# A nanobody against a ubiquitin-like protein from Rummeliibacillus

The target is a ubiquitin-like domain-containing protein from Rummeliibacillus, and the sequence used may be one domain of it. The binder is a nanobody (VHH). Every structure and outcome described here is a computed prediction, and none rests on a binding measurement.

Target sequence: MNHKRVTIDFMQSGGGNYDIAISQKMTVKQLLQSLAASLHTSIDLNSVIKLPLKQKTMMPEDRFMDYSISNGELLVVYSEQDKKGES

Starting design: EVQLVESGGGLVQPGGSLRLSCAASGRTDSISAMAWFRQAPGQEREFVAGIIFVDGRTLYADSVRGRFTNSRDNSKNTLYLQMNSLRAEDTAVYYCAAALVVIYSLLDNPKADWYWGQGTLVTVSS

Predicted starting complex, target first:
């Protein structure tokens, strides 16, 4: 229950996607910090995570446990630049 | 943050057994996997065994498969390594490690964001 297996997707910033296991007690920012370290890359820690299947957006301080995350959930990362969109 | 404390190391004859324990404290609810690594003198640290918490999947290095058993007590956040049929080449400092996030494409070499214990020495002497 506490842990979920999800896919995190960085395609909006030109990155790949990754199959990961996380604790639902983590915040978005904590997850991105851990991924930046593990992937040896820079990640915008102010990014938001969109949950397309739930039509929700998680802010950096939000915890996954507060959003009813399912195993198999898709997490799409949007950086500050991505949040501005095409407009 | 997470703190890890290993115990159970010691001197044992070839063919003997030891059981290592690793107690986790701190932000233990954020841990998604725990593992044992070992380092012999003059060698790089190598993966021994691991458990992924989401599904309980266990992984073993080929050199220890069938001889070592990794297990976890969920209520105590304690990882155990039962080491049977010990050989001289098992002599090493054994380190407990914990990961906040598991990246499945990087399972056998996850070091960048892992927490590490101070290690416990296992000596197998003929």
């Amino acid at each position: 229950m506490n842990h979920k297996r999800v896919t995190i997707d960085f395609m909006q910033s030109g990155g790949g996607n990754y199959d990961i296991a996380i604790s639902q007690k983590m915040t978005v920012k904590q997850l991105l910090q851990s991924l930046a370290a593990s992937l040896h890359t820079s990640i915008d820690l102010n990014s938001v995570i969109k949950l397309p299947l739930k039509q929700k957006t998680m802010m950096p301080e939000d915890r996954f446990m507060d959003y009813s995350i399912s195993n198999g959930e898709l997490l799409v990362v949007y950086s500050e630049q991505d949040k501005k969109g095409e407009s | 943050e997470v703190q890890l404390v290993e115990s159970g190391g010691g001197l044992v004859q070839p063919g003997g057994s030891l059981r290592l324990s690793c107690a986790a404290s701190g932000r233990t609810d954020s841990i998604s996997a725990m593992a044992w690594f070992r380092q012999a003198p003059g060698q790089e640290r190598e993966f021994v065994a691991g458990i992924i918490f989401v599904d309980g999947r266990t992984l073993y290095a080929d050199s220890v498969r069938g001889r070592f058993t990794n297990s976890r007590d969920n209520s105590k956040n304690t990882l155990y390594l039962q080491m049977n049929s010990l050989r001289a080449e098992d002599t090493a400092v054994y380190y407990c490690a914990a990961a906040l996030v598991v990246i499945y494409s990087l399972l056998d070499n996850p070091k960048a964001d892992w927490y590490w214990g101070q290690g416990t020495l296992v000596t197998v002497s003929s």

Residues are numbered sequentially along each chain, with no antibody numbering scheme. The starting design lays its CDR3 along a target strand, where the binder's V102 and Y104 form backbone hydrogen bonds with the target's A21 and D19. The binder's V101 and I103 reach into a largely hydrophobic surface between that strand and a helix carrying L31, S34, L35, S38 and L39. CDR1 lies by the target's N-terminus, S23 and K25, while F53 and V54 of CDR2 rest against the target's H3.

Each step applies one or more edits to the template, meaning the best design so far, and is judged against it. Edited residues always belong to the binder.

Step 1. The edits are S32W in CDR1, with L100T and V101I in CDR3. In the template, S32 hydrogen-bonds to the backbone of the target's S23, L100 only grazes the surface, and V101 nestles among the target's I20, I22, M26, L31 and S34. The variant is predicted to bind far worse, and no reliable placement on the target emerges. Tryptophan may be too large for the space serine occupies, although the other edits could contribute.

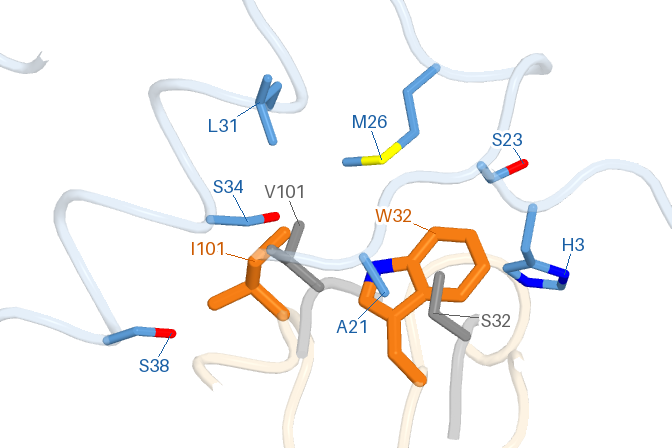
V101I and S32W are shown near the target's H3, A21, S23, M26, L31 and S34, with old side chains in gray, new ones in orange and target residues in blue. Dashes in these pictures mark polar contacts in a single prediction; the text follows the consensus of the predictions, so the two can differ.

Step 2. R57Y in CDR2 accompanies V101H and D113T in CDR3. R57 sits near the like charge of the target's R5, V101 occupies the hydrophobic patch, and D113 hydrogen-bonds to the target's S38. Predicted affinity is lower. H101 keeps only the target's M26 and S34, T113 merely brushes the helix, and Y57 has no lasting contact. The binder's D55 gains a salt bridge to R5, while S32 trades its bond to S23 for one to the target's H3. Poorer hydrophobic contact and the lost bond to S38 plausibly outweigh any relief of charge repulsion.

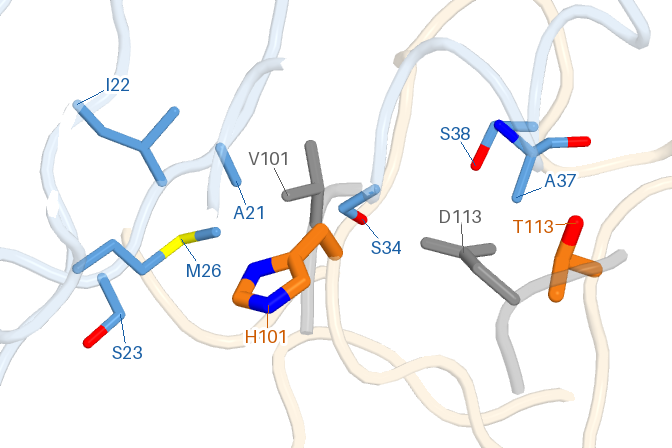
V101H and D113T are shown with the target's I22, M26, S34, A37 and S38.

Step 3. Y104F removes the hydroxyl from a CDR3 ring that lies against the target's R5, D19, I20 and A21. Predicted affinity is about the same, and the template stays. Phenylalanine keeps these contacts and the backbone bond to D19, so the hydroxyl appears dispensable in this particular template.

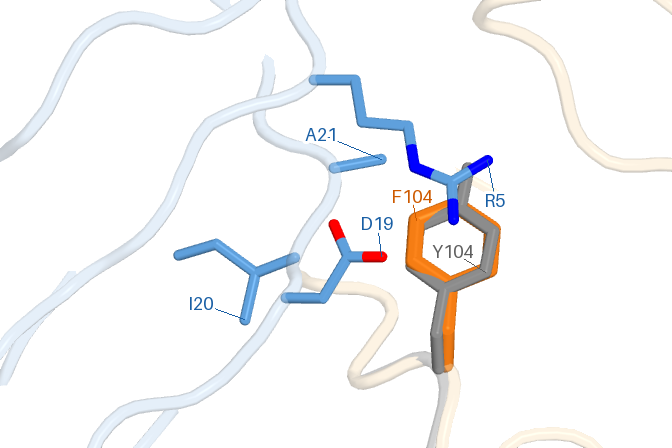
Y104F is shown beside the target's R5, D19, I20 and A21.

Step 4. I31S, L100Y and I103R are made together. I31 bonds through its backbone to the target's H3, L100 is peripheral, and I103 sits among the target's Y18, I20, L35 and L39. This design is predicted to bind far worse, and its position on the target is uncertain. Burying a charge among nonpolar side chains is costly, which makes R103 a reasonable suspect, though it is not tested alone.

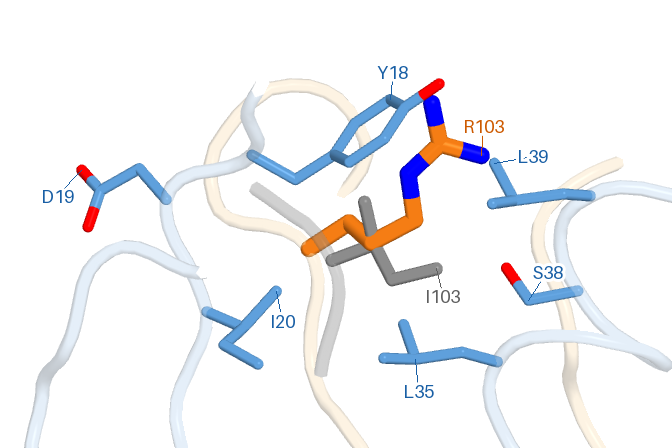
I103R is shown with the target's Y18, I20, L35, S38 and L39.

Step 5. S32D is combined with S105N and A112S in CDR3. S32 bonds to the target's backbone at S23, whereas S105 and A112 only skim the target's Y18 and S38. Predicted affinity falls sharply, and the model finds no dependable arrangement. Aspartate normally cannot donate a hydrogen bond as a hydroxyl does, and its charge may be unwelcome so near the strand. The two peripheral edits cannot be excluded as causes.

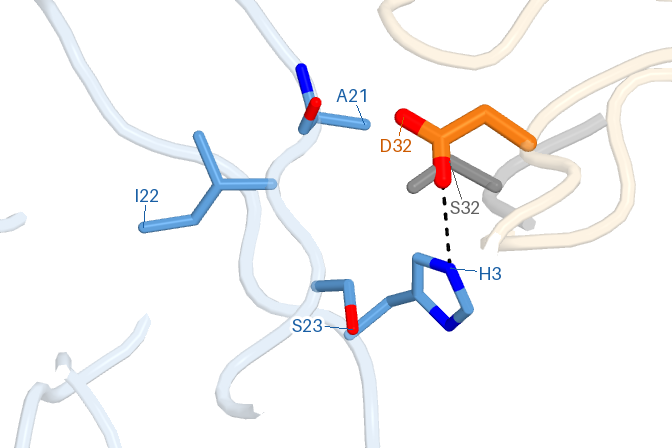
S32D is shown near the target's H3, A21, I22 and S23.

Step 6. The edits are I31P, V102T and I103N. I31 and V102 make backbone bonds to the target's H3 and A21 respectively, and I103 covers the nonpolar surface around the target's L35. The result is predicted to bind far worse, with no trustworthy complex to inspect. Proline constrains the backbone and lacks an amide hydrogen, while threonine and asparagine make a hydrophobic stretch polar. Any of these could be responsible.

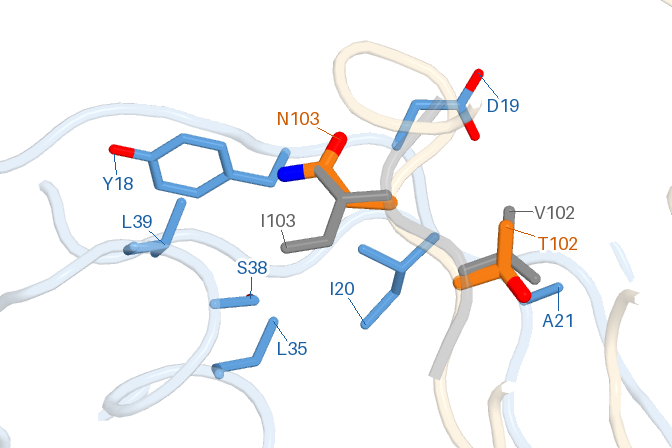
I103N and V102T are shown with the target's Y18, I20, A21, L35 and L39.

Step 7. S30G and S32F alter CDR1, and Y104I alters CDR3. S30 lightly touches the target's S23, S32 bonds to that residue's backbone, and Y104 spans the strand near the target's D19 and R5. Predicted affinity is far lower, and the binding mode is unresolved. Crowding at position 32, a looser CDR1 and the loss of the flat ring at 104 are all possible explanations.

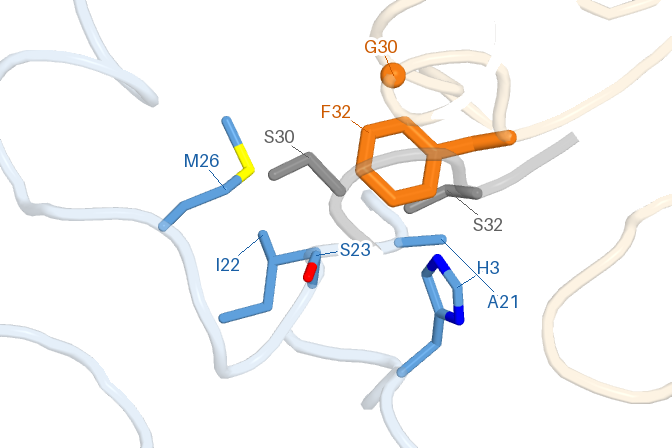
S32F and S30G are shown near the target's H3, A21, S23 and M26.

Step 8. S32E comes with D55S in CDR2 and L100I in CDR3. Of the old residues, only S32 makes a firm contact, to the target's S23; D55 and L100 are on the fringe, near the target's R5 and M26. The variant is predicted to bind far worse and has no well-defined placement. Glutamate brings both length and charge to position 32, which may explain the loss, but the accompanying edits leave this uncertain.

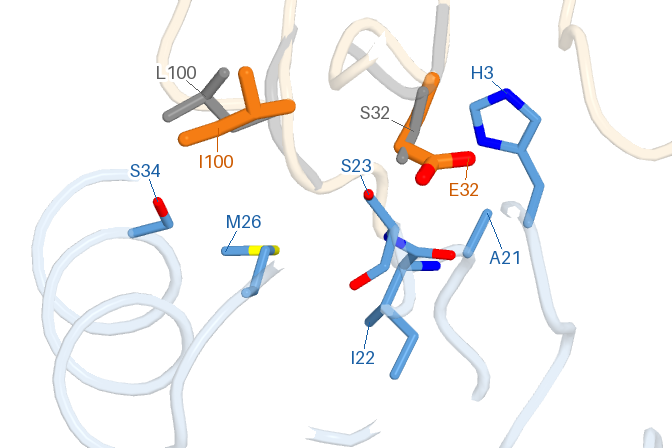
S32E and L100I are shown with the target's H3, A21, S23, M26 and S34.

Step 9. S32F is made alone, replacing the hydroxyl that bonds to the backbone of the target's S23 with an aromatic ring. Predicted affinity is far lower, and again no convincing complex forms. This edit is therefore sufficient to cause a loss like that of step 7. The likely reading is that position 32 lies too close to the target strand for a bulky group, and may also need its hydroxyl.

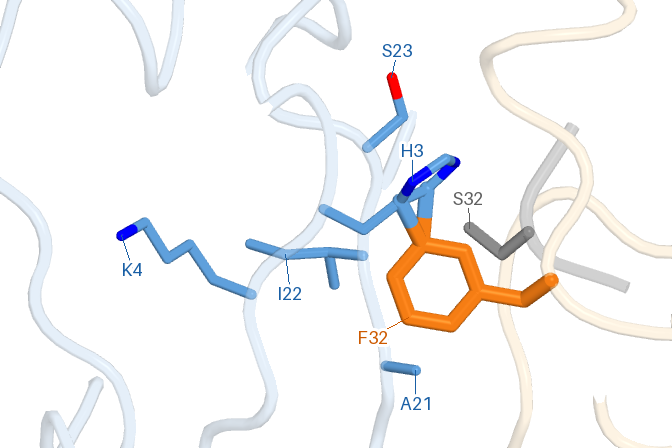
S32F is shown beside the target's H3, K4, A21, I22 and S23.

Step 10. D29G in CDR1 joins S105D and A112K in CDR3. D29 forms a salt bridge with the target's K25 and backbone bonds to its N2 and S23, while the other two residues make only glancing contact. The design is predicted to bind worse. G29 keeps the backbone bonds but loses K25, D105 still skims the target's Y18, and K112 has no persistent partner. The lost side chain at 29 may matter, as may glycine's flexibility or the new CDR3 charges.

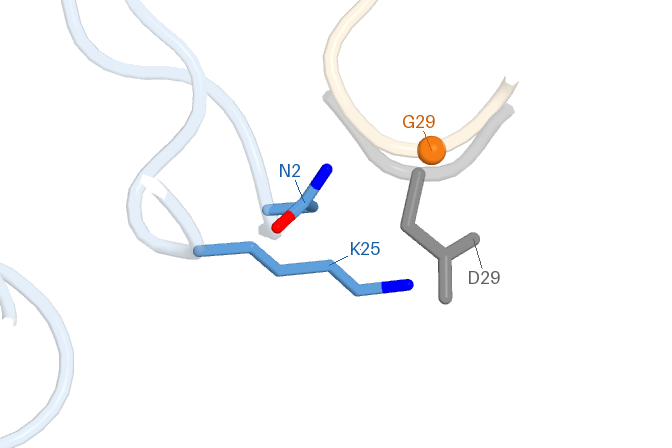
D29G is shown with the target's N2 and K25.

Step 11. The edits are S32T, A33G and R57K. S32 bonds to the target's backbone at S23, A33 makes no regular contact, and R57 lies near the target's R5. This variant is predicted to bind better and becomes the template, carrying all three edits forward. T32 fits against the target's H3, A21, I22 and S23 and now bonds to the backbone of A21. Neither G33 nor K57 engages the target, but the binder's D55 gains a salt bridge to R5, as it did when R57 was replaced in step 2. Threonine probably fills a small space while retaining a hydroxyl, and removing arginine may ease repulsion. No single edit can be credited.

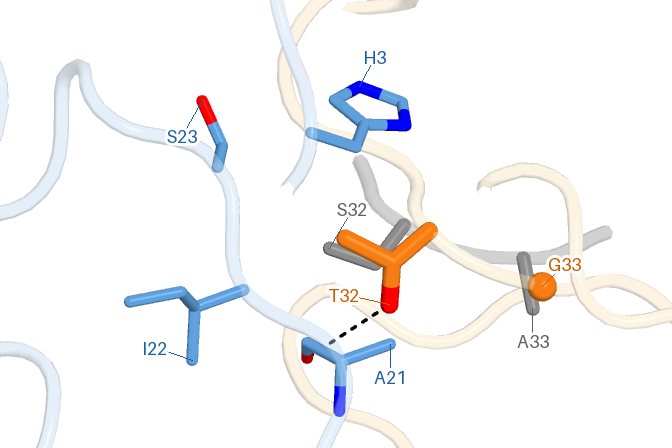
S32T and A33G are shown near the target's H3, A21, I22 and S23.

Step 12. Y104F is applied to the new template, where the tyrosine still lies against the target's R5, D19, I20 and A21. This time predicted affinity is far lower. F104 retains the local contacts, yet the binder loses the bond from D29 to the target's H3, the bond from T32 to A21, and the D55 salt bridge to R5. The hydroxyl may help support the arrangement reached in step 11, though the contacts do not show how. An edit that is neutral in one template can be costly in another.

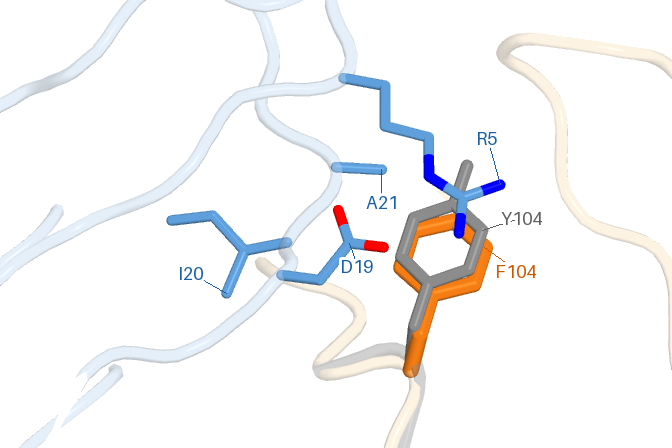
Y104F is shown with the target's R5, D19, I20 and A21.

Step 13. V101F enlarges a CDR3 residue that sits against the target's I20, M26, L31 and S34. The design is predicted to bind far worse. The ring reaches the target's L35 but leaves M26, and the binder's T32 loses its bond to A21, while its D29 and F53 lose close contact with the target's K25 and H3. The site seems to suit a compact hydrophobic group, with a ring displacing the neighbouring loops.

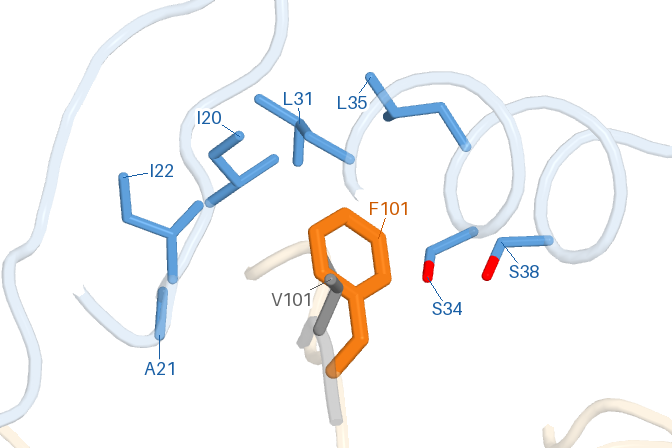
V101F is shown among the target's I20, I22, L31, S34 and L35.

Step 14. S30Q, I103Q and D113H are combined. S30 is at the margin, I103 contacts the target's Y18, I20, L35 and L39, and D113 now hydrogen-bonds to the target's S34 and S38. A large drop in predicted affinity follows. Q30 reaches the target's M26, and Q103 bonds to S38 but gives up Y18 and L39. H113 rests on the helix without bonding to either serine, and the binder's D55 salt bridge disappears. The new contacts apparently fail to repay the lost nonpolar and polar ones.

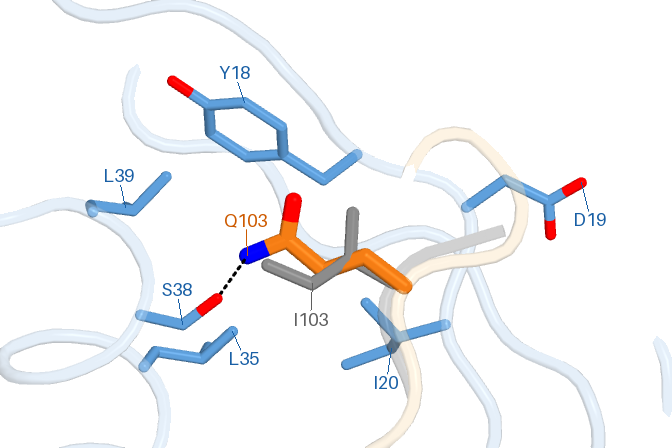
I103Q is shown with the target's Y18, I20, L35, S38 and L39.

Step 15. The edits are S30F, I103F and K111Q. S30 grazes the target's S23, I103 occupies its hydrophobic site, and K111 in CDR3 leans on the target's S38. The variant is predicted to bind worse. F30 meets the target's K25 and M26, F103 keeps the isoleucine's partners and adds S38, and Q111 stays against S38. The binder's D29 loses its backbone bond to the target's H3. Broader contact brings no gain here, and the contacts do not clearly explain why.

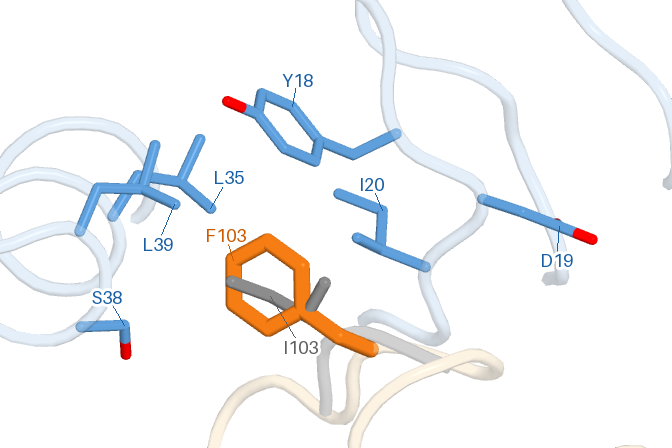
I103F is shown beside the target's Y18, I20, L35, S38 and L39.

Step 16. K111D reverses the charge of the CDR3 residue that leans on the target's S38. Predicted affinity is far higher, and the variant becomes the template. D111 lies against the target's H40, just beyond the helix, and makes a backbone hydrogen bond to it. The binder's D113 now bonds to S38 through its backbone in place of its side chain. The gain belongs to this edit alone. A short acidic side chain probably lets the loop settle at the helix end, and may suit a histidine neighbour better than lysine does.

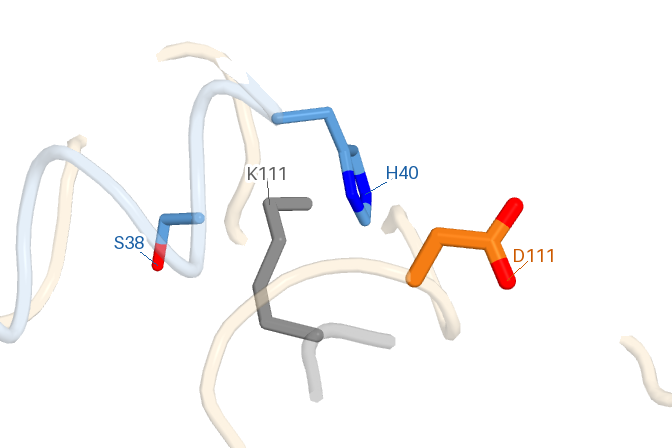
K111D is shown with the target's S38 and H40.

Step 17. S30N changes a CDR1 residue that only brushes the target's H3 and S23. Predicted affinity is essentially unchanged, and the edit is not kept. N30 moves against S23 and hydrogen-bonds to it, but a bond at the rim may do little more than replace one made with water.

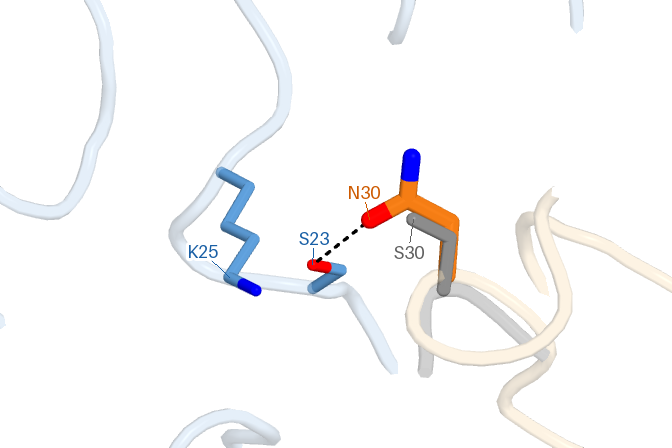
S30N is shown near the target's S23 and K25.

Step 18. D29E lengthens the acid that forms a salt bridge with the target's K25 and bonds through its backbone to the target's H3. The variant is predicted to bind about as well as the template, which stays. E29 loses K25 but makes backbone bonds to both N2 and H3. The salt bridge thus appears replaceable, which cautions against blaming it alone for the loss in step 10.

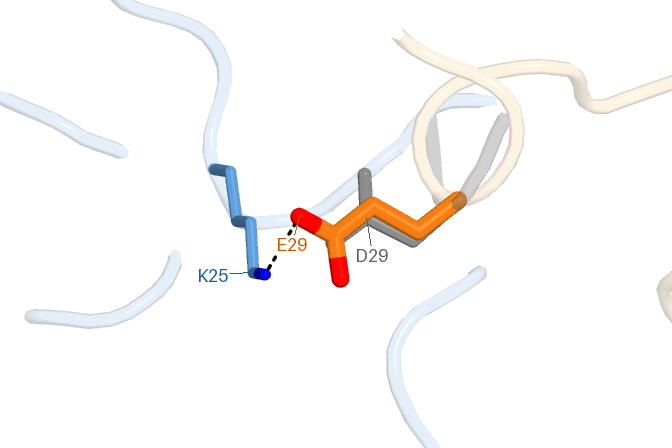
D29E is shown beside the target's K25.

The best design overall is that of step 16, which carries S32T, A33G, R57K and K111D. It is predicted to bind far better than the starting design, and its interface is modelled with confidence.

Final design: EVQLVESGGGLVQPGGSLRLSCAASGRTDSITGMAWFRQAPGQEREFVAGIIFVDGKTLYADSVRGRFTNSRDNSKNTLYLQMNSLRAEDTAVYYCAAALVVIYSLLDNPDADWYWGQGTLVTVSS

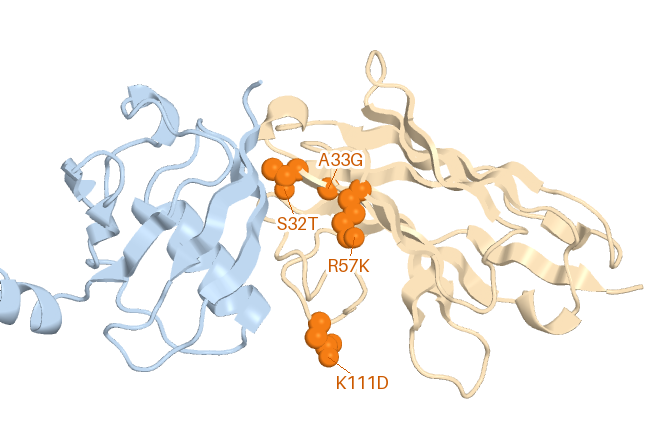
The whole final complex is shown with the target in pale blue, the binder in pale orange, and the side chains that differ from the start as orange spheres.

For this target, the predictions favor a CDR3 that pairs with the strand at D19 and A21 through the backbone of binder positions 102 and 104. They favor compact aliphatic side chains between strand and helix: valine at 101 against the target's M26 and L31, and isoleucine at 103 against its Y18, I20, L35 and L39. Tyrosine is the safer ring at 104. At the helix end, they favor aspartate at 111 beside the target's H40, and retaining aspartate at 113 by its S34 and S38.

Binder position 32 does best with a small hydroxyl-bearing side chain, threonine in the company of G33 and K57, an arrangement that also pairs the binder's D55 with the target's R5. Rim positions 29 and 30 tolerate conservative edits without predicted gain. The predictions argue against a ring at 32 or 101 and, less directly because those edits came in groups, against charge at 32 and polar or charged side chains at 103.